A site that mixes nonpolar patches with charged side chains poses a double problem: a binder must cover the greasy surface while leaving no buried polar group without a partner. Here the target is a GAF and ANTAR domain-containing protein from Umezawaea, and the binder is a nanobody. Every structure and binding outcome below is a computed prediction, and nothing has been measured.

Target sequence: MEQNLPLADVLAVVFARTSGSPLSQETVDTAAEIIAKSAGAGVSLMDGTGRGVTTAASGPVVGQADRLQYELGEGPCLRAAAHRVVVRIDDMTTETRWPRWCERASRLGMRASLSVPLVVGERCLGAVKVYAVEPGAFGDREERVVGLFAEQAAVLLDGTKSSDDTWRFGERLTAAMRDRDAVATAKGILMERDHVDEHTAYAQLVHLSERDGKPLRDVASSLLRTSHAEDREVDVVDR

Starting nanobody: QVQLVESGGGLVQPGRSLRLSCAASGYTFPFGSAAWYRQAPGKQRELVASIKFGGRTDYADSVKGRFTISRDNGKNTVYLQMNSLKPEDTAVYYCNVGEGEYWGQGTQVTVSS

A model of the two together, with the target as the first chain:
């Protein structure tokens, strides 16, 4: 079973790990907007043996586009990572660098892409990619914002390089997915309990995380445990 | 900026082996492709072996079974193991990455009895 991690989870892990993040709130909001408006976004990595790429993705269509790049051995994500450069495709139907990949990606509904390498020092860990259904969707603003996100993500991911198992990125992302599930459930609890929309519920969780100095996962898990206890209010007071 | 440094060439007798190395900076294996080309005196440069993302390799018919291309991603280096060398393998061998985009300076391999 191919496991694609949601990009929103990668973003949440990056920002949760960088308490007092060097990214401005405007940059964070813009990155979230770019991801939300995208046709798909993802992260491509290489394990320590040079095999396979663990992909964090916002949906299955990104995995399909990635598989095409790997099968053909060409494409914007691979070039971005190999050459450590930002790669932008304004319109896949006129792009000449990767005609086979672009033709197949266009059939998936993708017309534009932005690929940004995950560079830390002299190492490149992979690339971040964002796709759009409209040509010309990615300009200088998107390059700058996704670039800043990629810098933070690369630093976080590189922080595991000093141990024998630091290249087990998939395990770290799998843990982040479990944490995302707890956050998603906690959002639903707040939406029902407080009669707020999803955006407001998420903002409440972020606020609690900042107030208590705890990761979102811990705040969400606490809320889940409290909700279960209230559902069993007829039981003994203490456990 | 991409830089490639080849090493490992030399003069050897027929039937012996050499291993060529190409160390890269500014280019990240395994995300890209790499190849070895060679050019004999008076001949055009020809592909010897290539390795692509995912490890897929291709070889010229004249070297199949004798030469092996490989890479060490931790050292950011590509190798060409050349076994059972013949006088017709005499050439300058070039490392190439980016499907022709960047070339090394070349290393001389001479096979002579």
């Amino acid at each position: 079973m191919e496991q694609n991690l949601p990009l929103a989870d990668v973003l949440a892990v990056v920002f949760a790990r960088t308490s007092g993040s060097p990214l401005s709130q405007e940059t964070v909001d813009t990155a979230a907007e770019i991801i939300a408006k995208s046709a798909g976004a993802g992260v491509s990595l290489m394990d320590g043996t040079g095999r396979g790429v663990t992909t964090a993705a916002s949906g299955p269509v990104v995995g399909q586009a990635d598989r095409l790049q790997y099968e053909l051995g060409e494409g914007p994500c691979l070039r971005a990572a190999a050459h450590r450069v930002v790669v932008r495709i304004d319109d896949m139907t006129t792009e000449t660098r990767w005609p086979r990949w672009c033709e197949r990606a266009s059939r998936l509904g993708m017309r534009a892409s932005l690929s940004v390498p995950l560079v830390v020092g002299e190492r490149c860990l992979g690339a971040v990619k964002v796709y759009a259904v409209e040509p010309g969707a990615f300009g200088d603003r998107e390059e700058r914002v996704v670039g800043l996100f990629a810098e933070q993500a690369a630093v976080l991911l590189d922080g595991t390089k000093s141990s024998d198992d630091t290249w087990r990125f998939g395990e770290r992302l799998t843990a982040a997915m479990r944490d995302r599930d707890a956050v998603a459930t906690a959002k639903g609890i707040l939406m029902e309990r407080d009669h707020v929309d999803e955006h407001t519920a998420y903002a409440q969780l972020v606020h609690l995380s900042e107030r208590d100095g705890k990761p979102l996962r811990d705040v969400a898990s606490s809320l889940l445990r409290t909700s279960h206890a209230e559902d069993r209010e007829v039981d003994v007071v203490d456990r | 900026q991409v830089q490639l440094v080849e090493s490992g060439g030399g003069l050897v007798q027929p039937g012996r082996s050499l291993r060529l190395s190409c160390a890269a900076s500014g280019y990240t294996f395994p995300f890209g492709s790499a190849a070895w080309y060679r050019q004999a005196p008076g001949k055009q440069r020809e592909l010897v072996a290539s390795i692509k993302f995912g490890g897929r390799t291709d070889y010229a018919d004249s070297v199949k079974g004798r030469f092996t291309i490989s890479r060490d991603n931790g050292k950011n280096t590509v190798y060409l193991q050349m076994n059972s060398l013949k006088p017709e393998d005499t050439a300058v061998y070039y490392c190439n990455v980016g499907e022709g985009e960047y070339w090394g300076q070349g290393t001389q391999v001479t096979v002579s009895s």

Numbering is sequential along each chain and follows no antibody scheme. Mutated residues always belong to the binder.

## Variant 1: positions 26 and 53

Tyrosine goes in place of Gly26, a CDR1 residue grazing the target's Ala82, His83 and Arg84, and valine in place of Phe53, which packs from CDR2 against the target's Met46, Tyr70 and Leu78. This variant is predicted to be a stronger binder than the starting design and becomes the best design so far.

Tyr26 adds only a light touch on the target's Glu122, while Val53 loses Met46. The binder's Phe31 trades the target's Leu125 for Gly52. These contacts do not explain the gain, and neither mutation can be credited alone.

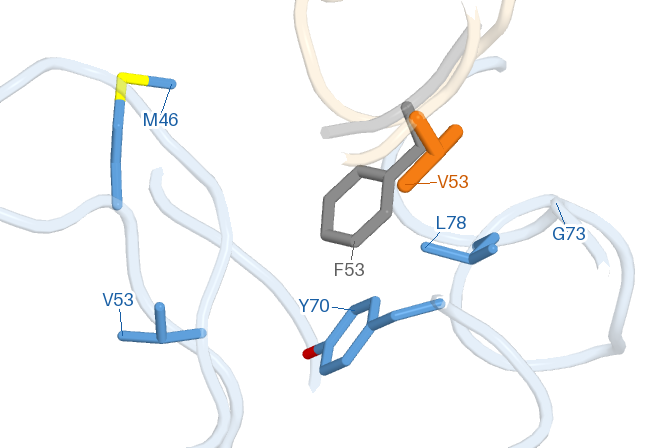
Valine in place of Phe53 near the target's Met46, Tyr70 and Leu78, with the old side chain gray, the new one orange and target residues blue. Throughout, dashed lines are the polar contacts of just the one model drawn; some don't hold up in repeat predictions, and the text doesn't count them.

## Variant 2: positions 54 and 99

Neither Gly54 in CDR2 nor Glu99 in CDR3 steadily contacts the target. When glutamine and serine, respectively, are introduced in their place, predicted binding is weakened. No reliable pose emerges. An effect on loop shape is possible, but the contacts offer no explanation.

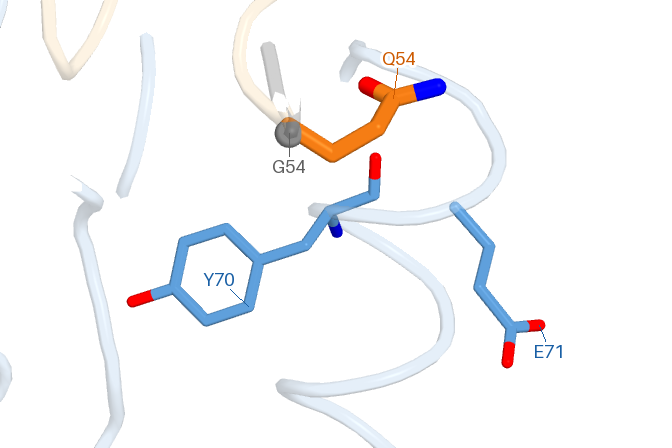
Glutamine in place of Gly54, with the target's Tyr70 and Glu71.

## Variant 3: positions 28, 29 and 101

This variant has glycine in place of Thr28, tyrosine in place of Phe29 and isoleucine in place of Glu101. Thr28 hydrogen-bonds to the target's Arg84 and the backbone of Ala81 and Ala82, Phe29 has no steady contact, and Glu101 forms a salt bridge with the target's Arg79.

All told, the variant is predicted to bind far more weakly, and its placement is uncertain. Removing polar partners for two arginines is a plausible cause.

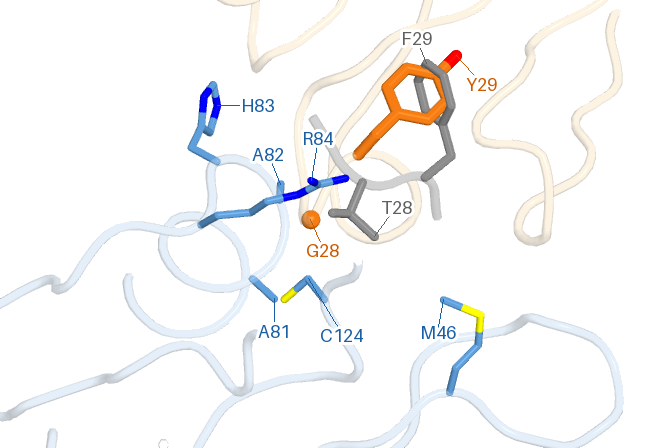
Glycine in place of Thr28 and tyrosine in place of Phe29, laid onto the earlier pose near the target's Ala81, Ala82 and Arg84.

## Variant 4: positions 30 and 101

Arginine in place of Pro30, which rests against the target's Met46, Gly50 and Arg51, is paired with isoleucine in place of the salt-bridging Glu101. The pair appears to impair predicted binding, leaving no dependable pose. A long positive side chain near Arg51 and the missing partner for Arg79 could each contribute.

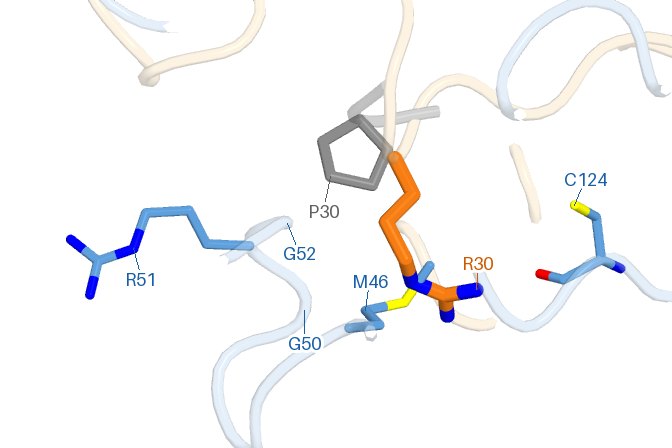
Arginine in place of Pro30, overlaid on the earlier pose beside the target's Met46, Gly50 and Arg51.

## Variant 5: position 27

Tyr27 in CDR1 lies against the target's helical Ala82 and His83. Were the binder to take on asparagine in its place, the expected result would be a large loss of binding. The complex cannot be modelled with confidence. A short amide probably cannot replace the broad face of the ring.

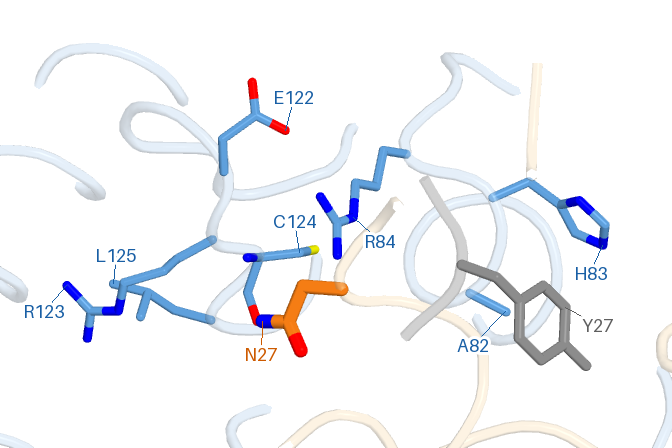
Asparagine in place of Tyr27, laid onto the earlier pose near the target's Ala82, His83 and Arg84.

## Variant 6: position 30

Next comes leucine in place of Pro30, again beside the target's Met46, Gly50 and Arg51. This seems to hurt predicted binding badly, and no pose is trustworthy. Since leucine is uncharged, bulk or a changed backbone preference is the likelier problem.

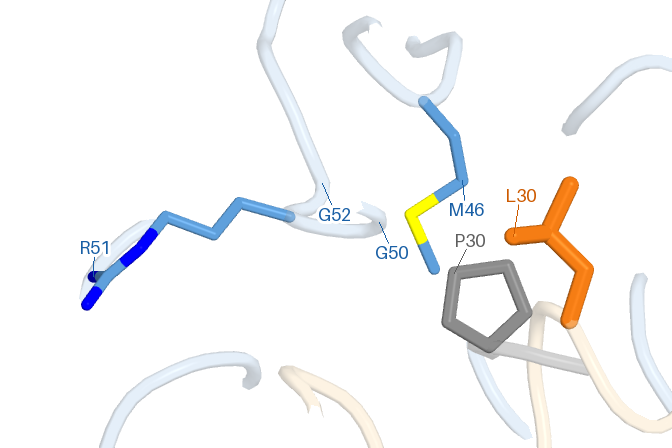
Leucine in place of Pro30, with the target's Met46, Gly50 and Arg51.

## Variant 7: positions 30, 53 and 56

Here glycine stands in place of Pro30, phenylalanine in place of Val53, and serine in place of Arg56. Pro30 packs against the target's Met46, Gly50 and Arg51, and Val53 against Tyr70 and Leu78, while Arg56 has no steady contact. The variant is predicted to be a much stronger binder than the best design so far, and all three mutations are carried forward.

Gly30 only skims Met46 and Gly50, Phe53 adds the target's Gly52, and Ser56 stays clear. The binder's Tyr27 gains a backbone hydrogen bond with Arg84, Phe31 regains Leu125, and framework Asn73 leaves Gly50. Glycine may let CDR1 settle closer, though no mutation's share is isolated.

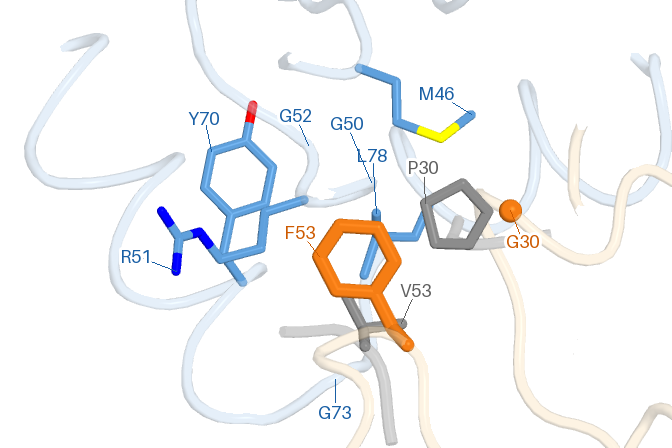
Phenylalanine in place of Val53 and glycine in place of Pro30, with the target's Met46, Gly50, Gly52, Tyr70 and Leu78.

## Variant 8: position 31

Phe31 in CDR1 sits between the target's strand residues Leu45, Met46, Leu125 and Gly126 and its helical Ala81 and Ala82. When tryptophan is introduced in its place, predicted binding improves, and the mutation is kept.

Trp31 retains those contacts and adds the target's Ser44, Gly52 and Leu78. The small alanines and glycines presumably leave room for the larger ring to bury more nonpolar surface.

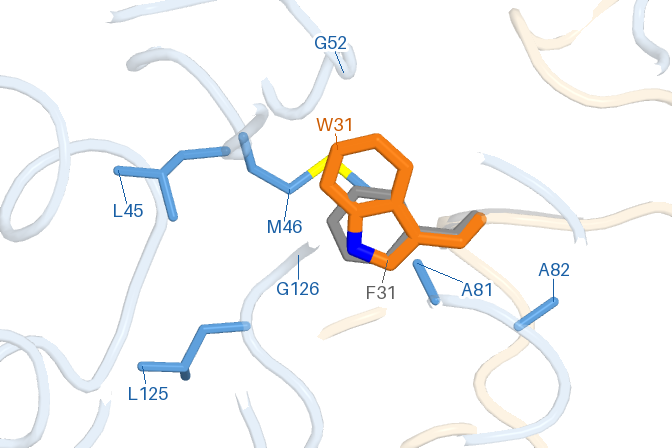
Tryptophan in place of Phe31, among the target's Leu45, Met46, Ala81, Ala82, Leu125 and Gly126.

## Variant 9: position 53

Methionine goes in place of Phe53, which touches the target's Gly52, Tyr70 and Leu78. Overall, this variant binds more weakly in the prediction. Met53 keeps Tyr70 and Leu78 but loses Gly52, so a flexible chain may cover this patch less fully than a ring. Valine's earlier gain came with a second mutation and need not contradict this.

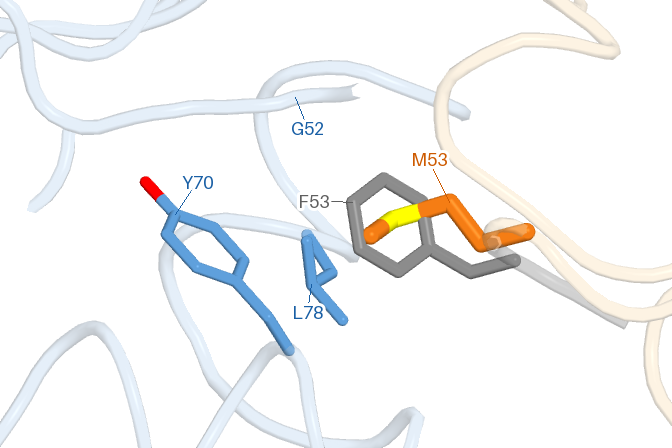
Methionine in place of Phe53, with the target's Gly52, Tyr70 and Leu78.

## Variant 10: positions 26, 27 and 101

The mutations are phenylalanine in place of Tyr26, leucine in place of Tyr27 and proline in place of Glu101. Both tyrosines meet the target's Ala82 and His83, Tyr26 only lightly, and Glu101 pairs with Arg79. The combination appears to impair predicted binding severely, with no convincing pose. Losing the ring at 27 and the salt bridge together may be responsible.

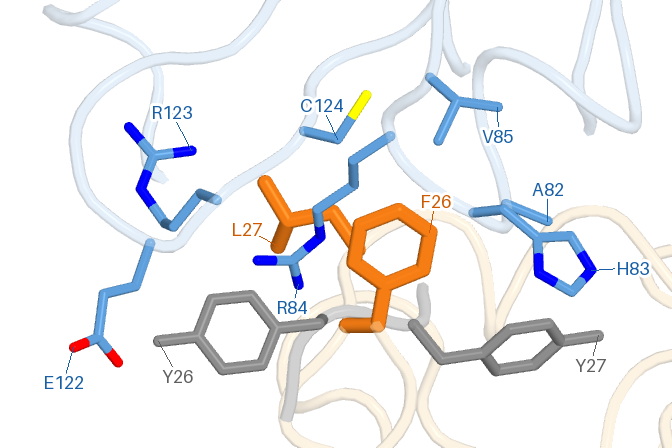
Leucine in place of Tyr27 and phenylalanine in place of Tyr26, overlaid on the earlier pose near the target's Ala82, His83 and Arg84.

## Variant 11: positions 31 and 53

Trp31 fills the hollow between the target's helix and strands, and Phe53 covers its Tyr70 and Leu78. With glutamine and alanine, respectively, in their place, the expected result would be a steep loss of binding. The binder finds no reliable position, probably because much of its nonpolar contact surface is gone.

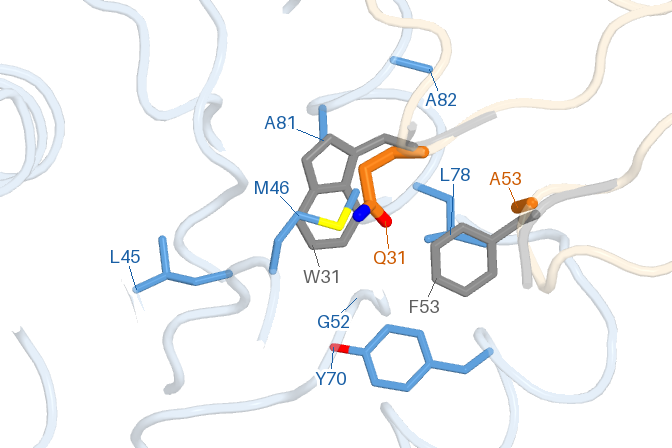
Glutamine in place of Trp31 and alanine in place of Phe53, laid onto the earlier pose near the target's Met46, Tyr70, Leu78 and Ala82.

## Variant 12: position 27

Isoleucine in place of Tyr27, the ring against the target's Ala82 and His83, seems to hurt predicted binding greatly. Ile27 still touches His83 but misses Ala82. Alongside the asparagine result, this suggests that ring shape matters and hydrophobicity alone is insufficient.

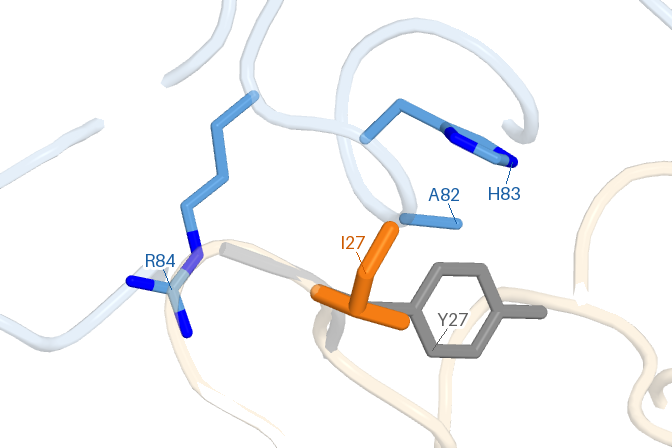
Isoleucine in place of Tyr27, with the target's Ala82, His83 and Arg84.

## Variant 13: position 28

Isoleucine goes in place of Thr28, which packs against the target's Ala82, shares a backbone hydrogen bond with it, and hydrogen-bonds to Arg84. The variant is predicted to be a far weaker binder than the best design so far, and its pose is unresolved. Isoleucine keeps threonine's branching but is larger and lacks the hydroxyl, so crowding or a lost hydrogen bond is likely.

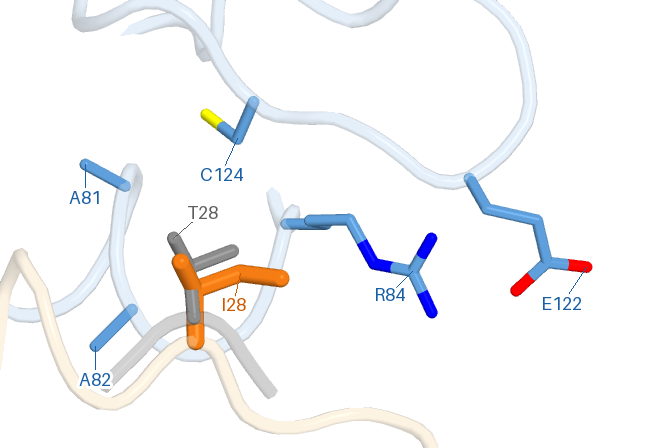
Isoleucine in place of Thr28, with the target's Ala81, Ala82 and Arg84.

## Variant 14: positions 27 and 28

Tyr27 and Thr28 together hold the target's Ala82, His83 and Arg84. When aspartate and serine, respectively, are introduced in their place, predicted binding is sharply weakened and no credible pose remains. Losing the ring could account for this alone, so serine's own effect is unknown.

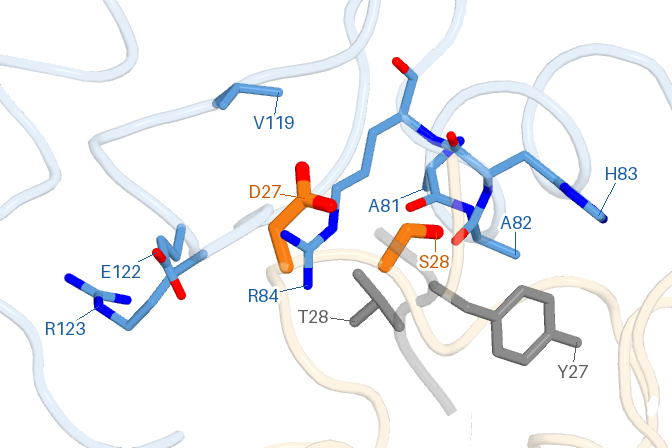
Aspartate in place of Tyr27 and serine in place of Thr28, overlaid on the earlier pose near the target's Ala82, His83 and Arg84.

## What the site asks of a binder

The best design overall is variant 8, which carries Tyr26, Gly30, Trp31 and Ser56, with Phe53 restored. It is predicted to bind far better than the starting nanobody, through a confidently modelled interface.

Final sequence: QVQLVESGGGLVQPGRSLRLSCAASYYTFGWGSAAWYRQAPGKQRELVASIKFGGSTDYADSVKGRFTISRDNGKNTVYLQMNSLKPEDTAVYYCNVGEGEYWGQGTQVTVSS

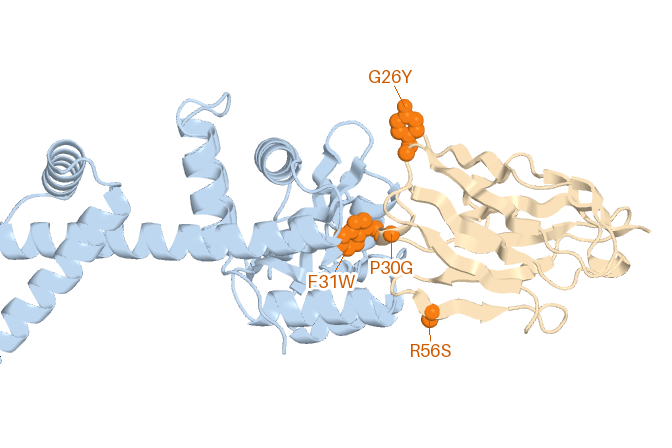
The final complex, with the target pale blue, the binder pale orange and side chains that differ from the start as orange spheres.

The predictions favor three aromatic anchors on the binder: tryptophan at 31 between the target's helix and strands, tyrosine at 27 against its Ala82 and His83, and phenylalanine at 53 over its Gly52, Tyr70 and Leu78. They also favor threonine at 28 to hydrogen-bond with the target's Arg84, and glycine at 30, although that mutation is never tested alone.

In CDR3, Glu101 pairs with the target's Arg79, and the unvaried Tyr102 packs against its His83. Every variant lacking Glu101 fares worse, though always with other mutations present. The predictions argue against bulky side chains at 30, nonaromatic residues at 27, a purely nonpolar side chain at 28, and removing the rings at 31 and 53 together.